Designing a minibinder against a putative endonuclease from Pustulibacterium marinum

The target is a putative endonuclease from Pustulibacterium marinum, or possibly one domain of it. The site is a patch of beta strands bearing aromatic and aliphatic side chains, bordered by loops and the target's C-terminal tail.

Target sequence: MCYVYIVSDDLRTKFLTGITDDCKALDLASKRKFKHLIYFETFRNLKHAMKREKELKRWKLGWKLALIKRMNPKLKSLL

The binder is a helical miniprotein of 74 residues.

Starting sequence: SSRAEKIAKAFRKAYKDPKLLEKVLKKYFPSLSEKEVKRVVSRWEKYLRKSKKKKKISRSELLLLAMMAITAAQ

Modelled complex:
Amino acid sequence: MCYVYIVSDDLRTKFLTGITDDCKALDLASKRKFKHLIYFETFRNLKHAMKREKELKRWKLGWKLALIKRMNPKLKSLL
Amino acid sequence: SSRAEKIAKAFRKAYKDPKLLEKVLKKYFPSLSEKEVKRVVSRWEKYLRKSKKKKKISRSELLLLAMMAITAAQ
């Protein structure tokens, strides 16, 4: 199971897209201000997850916000 | 501190201890059944065996464990 996720800062002005699975995880230590898990998608296939991550990374902020707000309109931390 | 911070702190203490991890999952994800909790612990133990590294759990790994818990209720 793979996850493509979006994290944000306290003020919700910046958003980072990442990917994680059993074999690959991104170290977020250098990006400490991105504390909040705001959105994620699940994939059974790493290739599909990698394609989606790449796609979301290209999106402008407005498109990312539209996507996130369909299921998380208040931009709440999912935790 | 926030719910997310409390969960992260609890996971940092519990991630190597299956019984403690079950208790943490039941506490912070009360909608999970006992079977779902055990599935999350099993998936996490499989991840740890594959990681081959003995070091502190990373933020990315905390996110992975959290997403495993969130999706187990579905």
């Amino acid at each position: 199971m793979c996850y493509v996720y979006i994290v944000s800062d306290d003020l919700r002005t910046k958003f980072l897209t990442g990917i994680t699975d059993d074999c690959k995880a991104l170290d977020l230590a250098s990006k400490r201000k991105f504390k909040h898990l705001i959105y994620f998608e699940t994939f059974r296939n790493l290739k599909h997850a990698m394609k989606r991550e790449k796609e979301l990374k290209r999106w402008k902020l407005g498109w990312k916000l539209a996507l996130i707000k369909r299921m998380n309109p208040k931009l709440k931390s999912l935790l | 501190s926030s719910r997310a911070e409390k969960i992260a702190k609890a996971f940092r203490k519990a991630y190597k201890d299956p019984k403690l991890l079950e208790k943490v999952l039941k506490k912070y994800f009360p909608s999970l059944s006992e079977k779902e909790v055990k599935r999350v612990v099993s998936r996490w133990e499989k991840y740890l065996r594959k990681s081959k590294k003995k070091k502190k759990i990373s933020r990315s790994e905390l996110l992975l464990l959290a997403m495993m818990a969130i999706t187990a209720a579905q």

All structures and binding changes here are the predictions of a computational model, and none has been observed in an experiment. Each variant is compared with the baseline, the best design up to that point, which at first is the starting sequence.

The binder's Met67, in helix 4, rests against Tyr3, Tyr5, Leu37 and Phe40 on the target's strands. What happens with M67D? The result is a large predicted loss, and the model finds no reliable bound arrangement. Aspartate is short and charged, so it probably leaves this greasy surface unfilled while paying to shed its water.

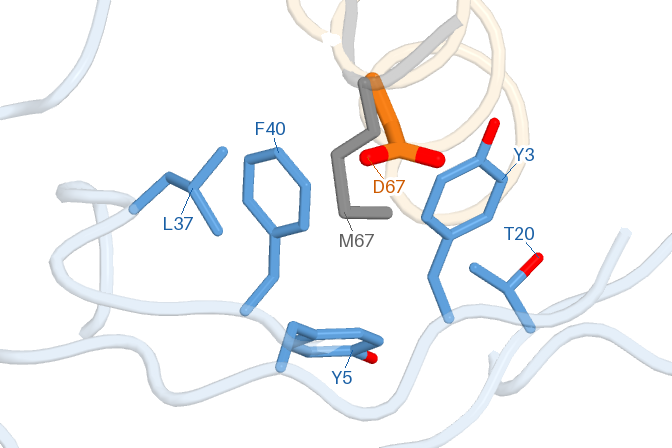
M67D laid onto the earlier design's pose, with the old side chain in gray, the new one in orange and the target's Tyr3, Tyr5, Thr20, Leu37 and Phe40 in blue. Throughout, dashed lines are the polar contacts of just the one model drawn; the discussion ignores those that don't recur across predictions.

Also in helix 4, Arg59 lies against the target's Arg32 and hydrogen bonds to its backbone. How does R59P fare? Predicted binding is weaker. The proline only grazes the target's Ser30, and the binder's neighboring Ser60 loses its hydrogen bond to the backbone of target Leu26. Proline has neither arginine's reach nor its hydrogen bond donors, which may explain the result.

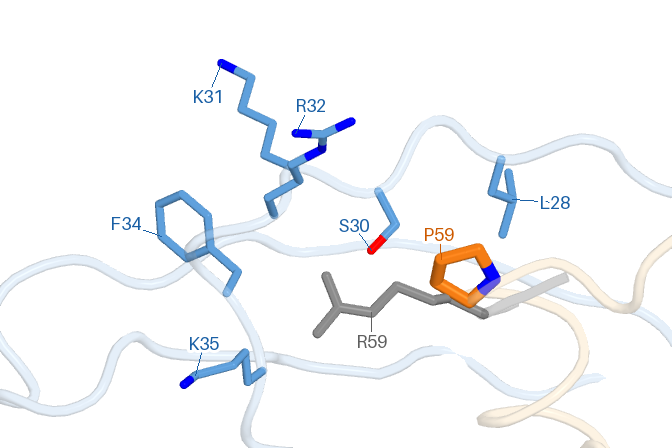
R59P with the target's Leu28, Ser30, Lys31, Arg32, Phe34 and Lys35.

Over in helix 1, the binder's Ile7 touches Leu79, the target's last residue. What does the smaller, more polar side chain of I7T do? It brings a large predicted gain, and this variant becomes the baseline. Thr7 still touches Leu79, the binder's Ala8 and Phe11 now join it, and Ala4 reaches the target's Ser77. Meanwhile the binder's Arg3 lets go of Leu79, and its Tyr47 leaves target Asp22. A smaller residue plausibly lets the target's tail settle more closely against helix 1.

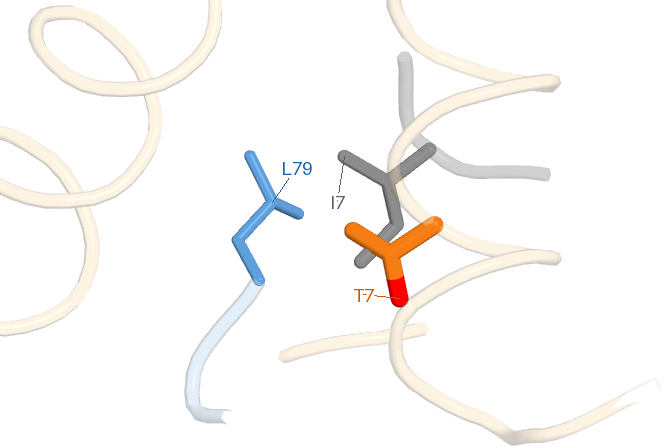
I7T with the target's Leu79.

The binder's Ala66 meets the same target leucine from helix 4. Does A66V help or hurt? It is expected to hurt. Valine keeps the contact, and the binder's Arg59 and Ile70 gain contacts with target Leu79 and Leu78, respectively. However, Phe11 loses Leu79 and Ser60 loses its backbone hydrogen bond. The added bulk may nudge the tail out of place.

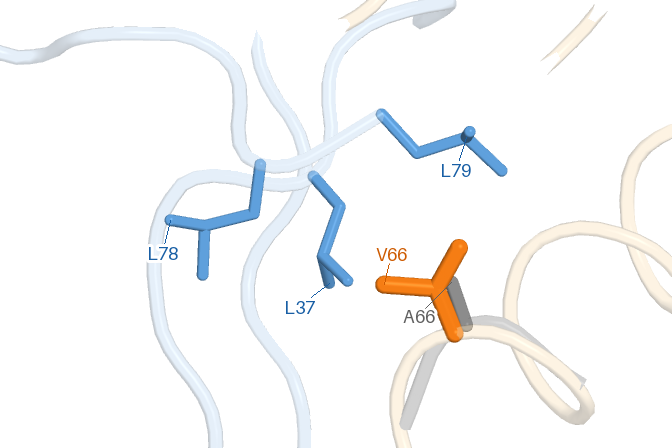
A66V with the target's Leu37, Leu78 and Leu79.

In the loop after helix 4, the binder's Thr71 now sits against the target's Thr42. Does removing a methyl group with T71S matter? Predicted binding is essentially unchanged, so the baseline stays. Serine leans on the target's Phe40 instead, suggesting that the methyl group adds little.

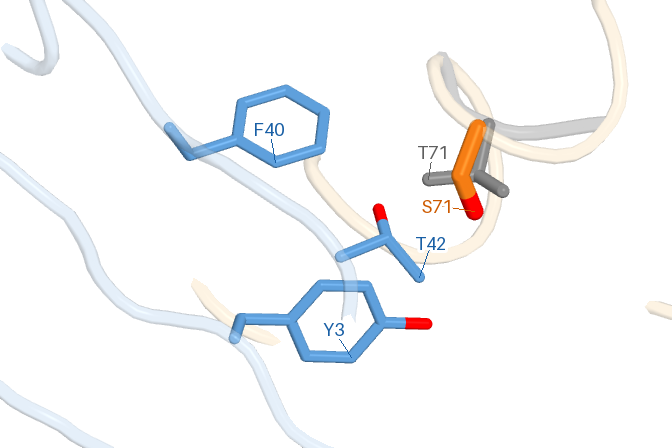
T71S with the target's Tyr3, Phe40 and Thr42.

Leu64, in helix 4, contacts the target's Tyr3 and Asp22. With an acid so close, what comes of L64K? The mutation gives a predicted loss. Lysine forms no salt bridge and only brushes target Thr20, while the binder's Ser60 loses its hydrogen bond to Leu26. Nonpolar packing against the tyrosine seems more useful here than a charge near the aspartate.

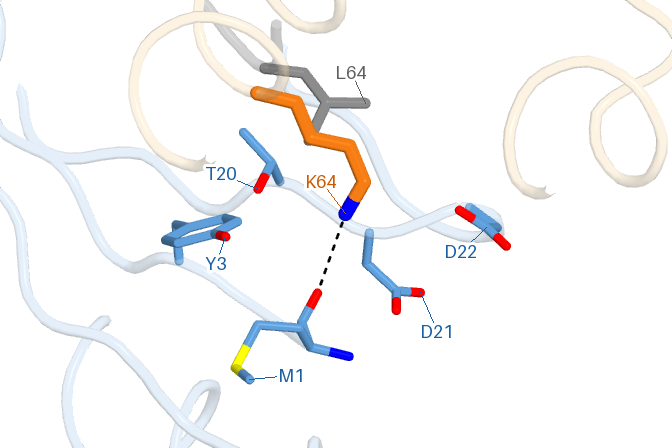
L64K with the target's Met1, Tyr3, Thr20, Asp21 and Asp22.

What if that leucine, with its contacts to Tyr3 and Asp22, is replaced by a neutral polar residue in L64N? Predicted binding is much weaker. Yet asparagine still touches the target's Tyr3, and it hydrogen bonds to Thr20 and the backbone of Asp21. Such bonds largely replace ones made with water, so they probably cannot repay the loss of leucine's hydrophobic surface.

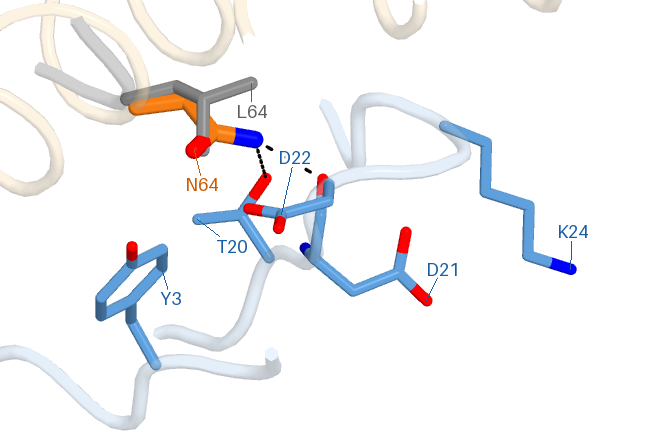
L64N with the target's Tyr3, Thr20, Asp21, Asp22 and Lys24.

In helix 3, the binder's Lys50 makes only glancing contact with the target's Cys23. How does an aromatic ring do there, in K50F? Binding is predicted to weaken. Phenylalanine does make fuller contact with Cys23, so the contacts do not explain the loss.

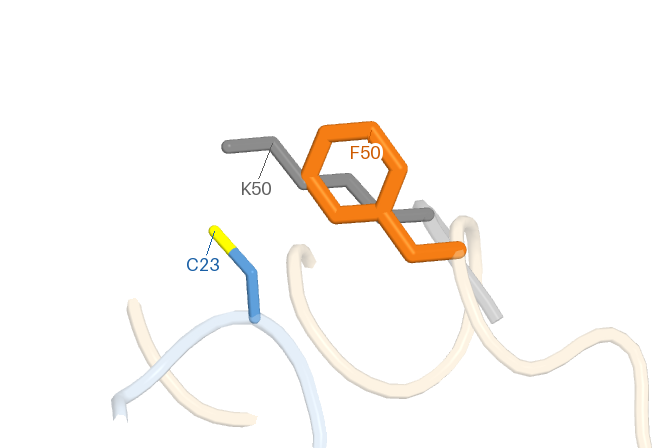
K50F with the target's Cys23.

Back at the binder's Ala66, which touches target Leu79, what is the effect of A66I? The predicted loss is large. Isoleucine holds on to Leu79, but in helix 1, Ala4 loses the target's Ser77 and Phe11 loses Leu79. Alanine, valine and isoleucine fare progressively worse as they grow, which suggests little spare room beside the tail.

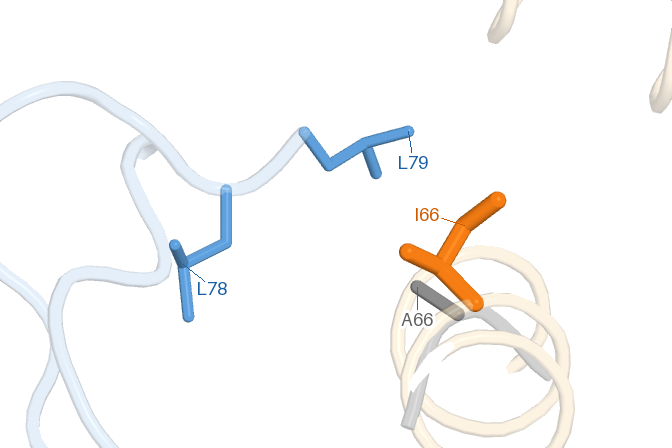
A66I with the target's Leu78 and Leu79.

A helical turn away, the binder's Leu62 scarcely reaches target Leu79. What follows from enlarging it with L62F? The mutation is expected to hurt greatly. The ring presses against Leu79, and the binder's Ser60, Leu63 and Thr71 pick up contacts elsewhere, but Ala4, Thr7 and Ala8 all lose their hold on the target's tail. The phenylalanine appears to win its contact at the expense of helix 1.

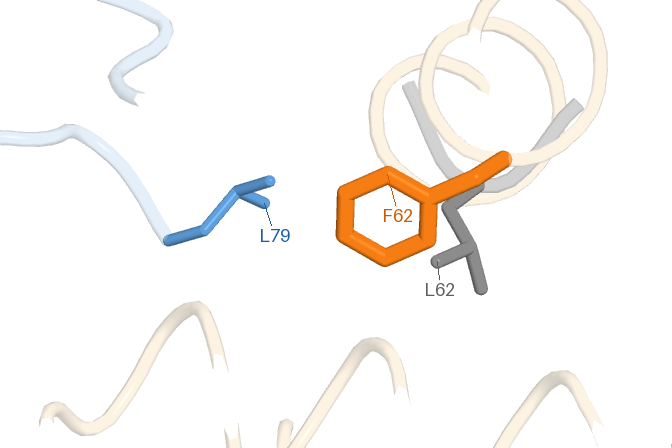
L62F with the target's Leu79.

The binder's Met67 still lies among the target's Tyr3, Tyr5, Leu37 and Phe40. How does M67Y suit these mostly aromatic neighbors? Predicted binding falls sharply, and the model cannot place the binder with confidence. With no dependable contacts to read, one possibility is that a rigid ring tipped with a hydroxyl cannot fit where flexible, nonpolar methionine does.

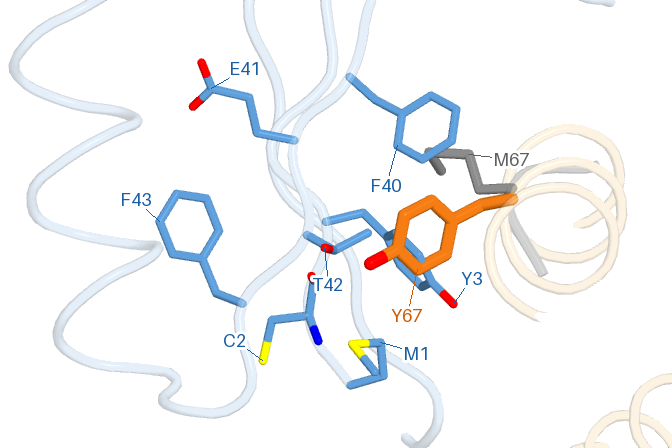
M67Y laid onto the earlier design's pose, with the target's Met1, Cys2, Tyr3, Phe40, Glu41, Thr42 and Phe43.

What happens when the binder's Thr71, the loop residue touching target Thr42, becomes proline in T71P? Predicted binding is stronger, and the mutation joins I7T in the baseline. Proline makes no lasting contact with the target, although the binder's Leu64 gains one with target Ala25. Since serine made no difference here, the benefit may be indirect, with proline restricting the backbone just beyond helix 4.

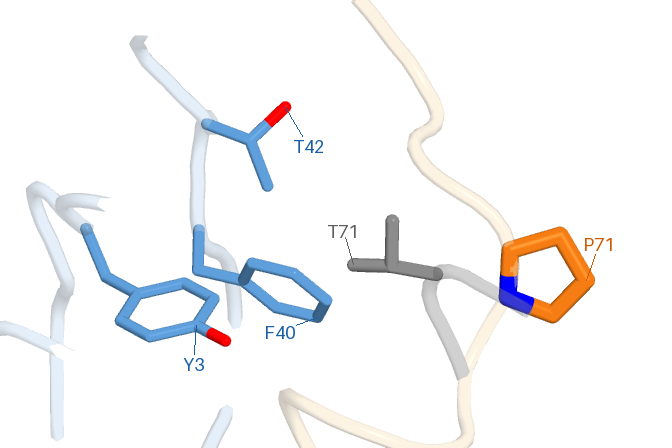
T71P with the target's Tyr3, Phe40 and Thr42.

Next along the binder's loop, Ala72 lightly brushes the target's Thr42. Does the larger side chain of A72I change anything? The prediction stays about level, and the mutation is not kept. Isoleucine reaches the target's Phe40, but a contact from this peripheral position apparently counts for little.

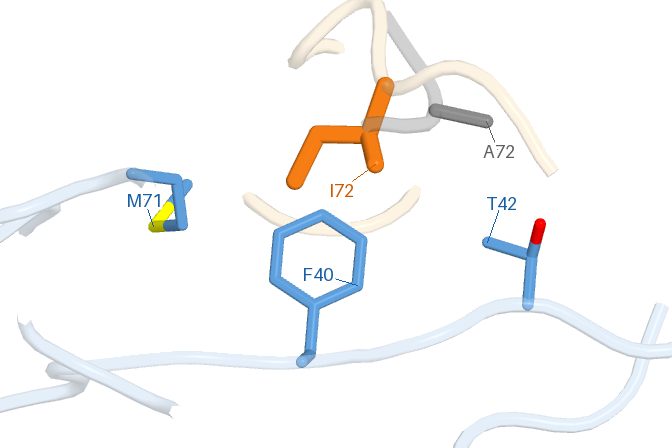
A72I with the target's Phe40, Thr42 and Met71.

Its neighbor Ala73 has no consistent contact with the target. What does A73T do? There is no appreciable change in predicted binding, and alanine stays. Threonine only skims the target's Met71, probably too lightly to matter.

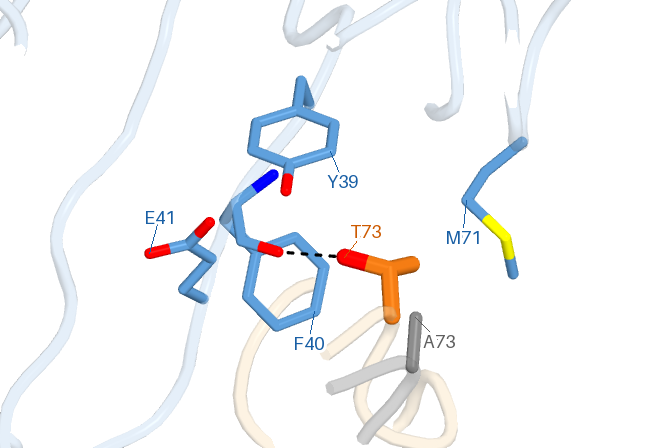
A73T with the target's Tyr39, Phe40, Glu41 and Met71.

Gln74 ends the binder and just grazes the target's Met71. How does the nonpolar replacement Q74M compare? It is expected neither to help nor to hurt, so the baseline holds. Methionine trades that faint contact for an equally faint one with target Thr42.

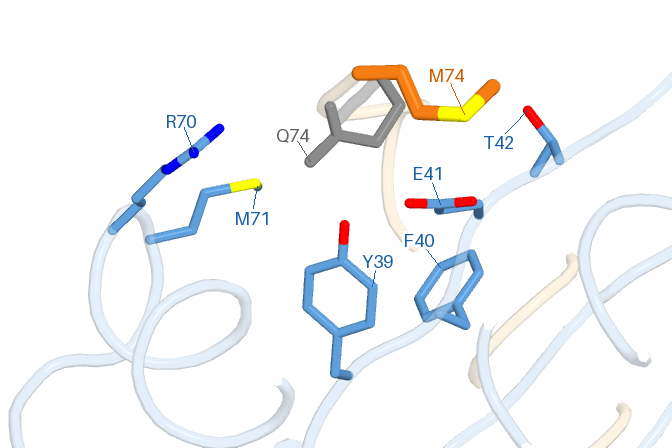
Q74M with the target's Tyr39, Phe40, Glu41, Thr42, Arg70 and Met71.

And if the same glutamine, with its light touch on target Met71, is trimmed back by Q74A? Predicted binding is again about the same, and glutamine stays. Alanine has no persistent contact with the target, suggesting that this side chain contributes little.

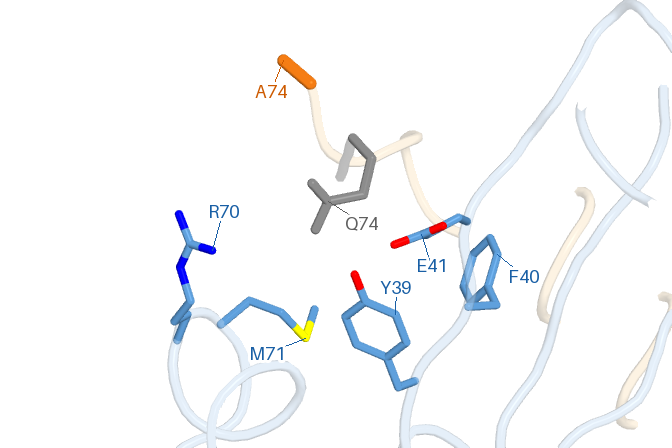
Q74A with the target's Tyr39, Phe40, Glu41, Arg70 and Met71.

In helix 4, the binder's Ser60 nestles against the target's Leu26 and hydrogen bonds to its backbone. What does S60M bring? The outcome is a predicted loss. Methionine reaches the target's Tyr5 and Thr20 but gives up the hydrogen bond. The binder's Tyr47 shifts from target Cys23 to Ala25 and Met67 gains Tyr5, while Leu63 loses Leu26 and Leu64 loses Ala25. The long side chain likely disturbs the fit of the target loop that serine helps to hold.

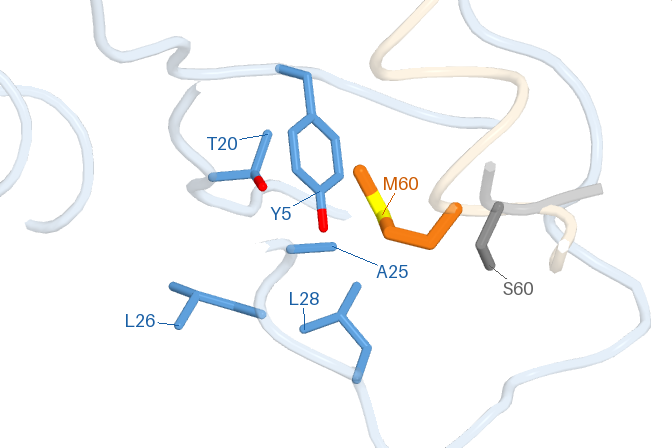
S60M with the target's Tyr5, Thr20, Ala25, Leu26 and Leu28.

The best design overall is I7T/T71P. Its predicted binding is much stronger than that of the starting design, and its interface is modelled with confidence.

Final sequence: SSRAEKTAKAFRKAYKDPKLLEKVLKKYFPSLSEKEVKRVVSRWEKYLRKSKKKKKISRSELLLLAMMAIPAAQ

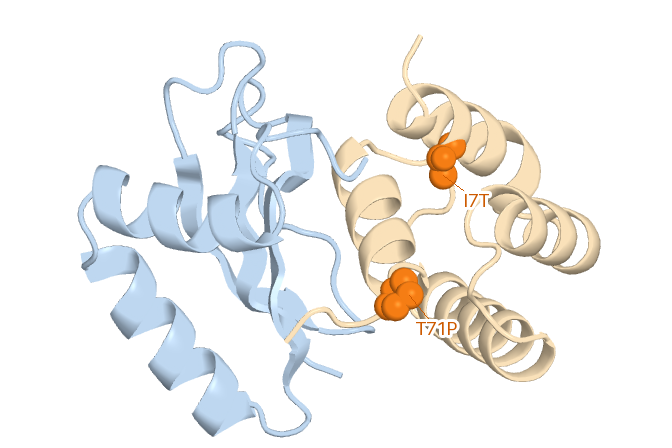
The final complex, with the target in pale blue, the binder in pale orange and the side chains that differ from the start as orange spheres.

What, then, does this target want from a binder? At the center, the predictions favor nonpolar side chains on helix 4. Flexible Met67 covers the target's Tyr3, Leu26, Leu37 and Phe40, flanked by the binder's Leu63 and Ile70, while Leu64 meets target Tyr3, Asp22 and Ala25. Aspartate and tyrosine are disfavored at position 67, as are lysine and asparagine at 64.

Around the target's Leu79, the predictions favor leaving room. The binder's Ala4, Thr7, Ala8, Phe11 and Ala66 cradle the tail, with threonine preferred to isoleucine at 7. Extra bulk at 62 or 66 is best avoided, as it tends to cost helix 1 its contacts.

At the rim, the predictions favor keeping the binder's polar residues: small Ser60 bonded to the backbone of target Leu26, Arg59 to the backbones of Lys35 and Leu79, and Lys50 beside Cys23. The binder's Arg43 also bonds to target Tyr3 and pairs with Asp22, though it was never varied. Proline is favored in the loop at 71 but not in the helix at 59, and positions 72 to 74 are indifferent to the mutations tried. Throughout, a new contact is no guarantee of a predicted gain, especially when it displaces contacts the binder already has.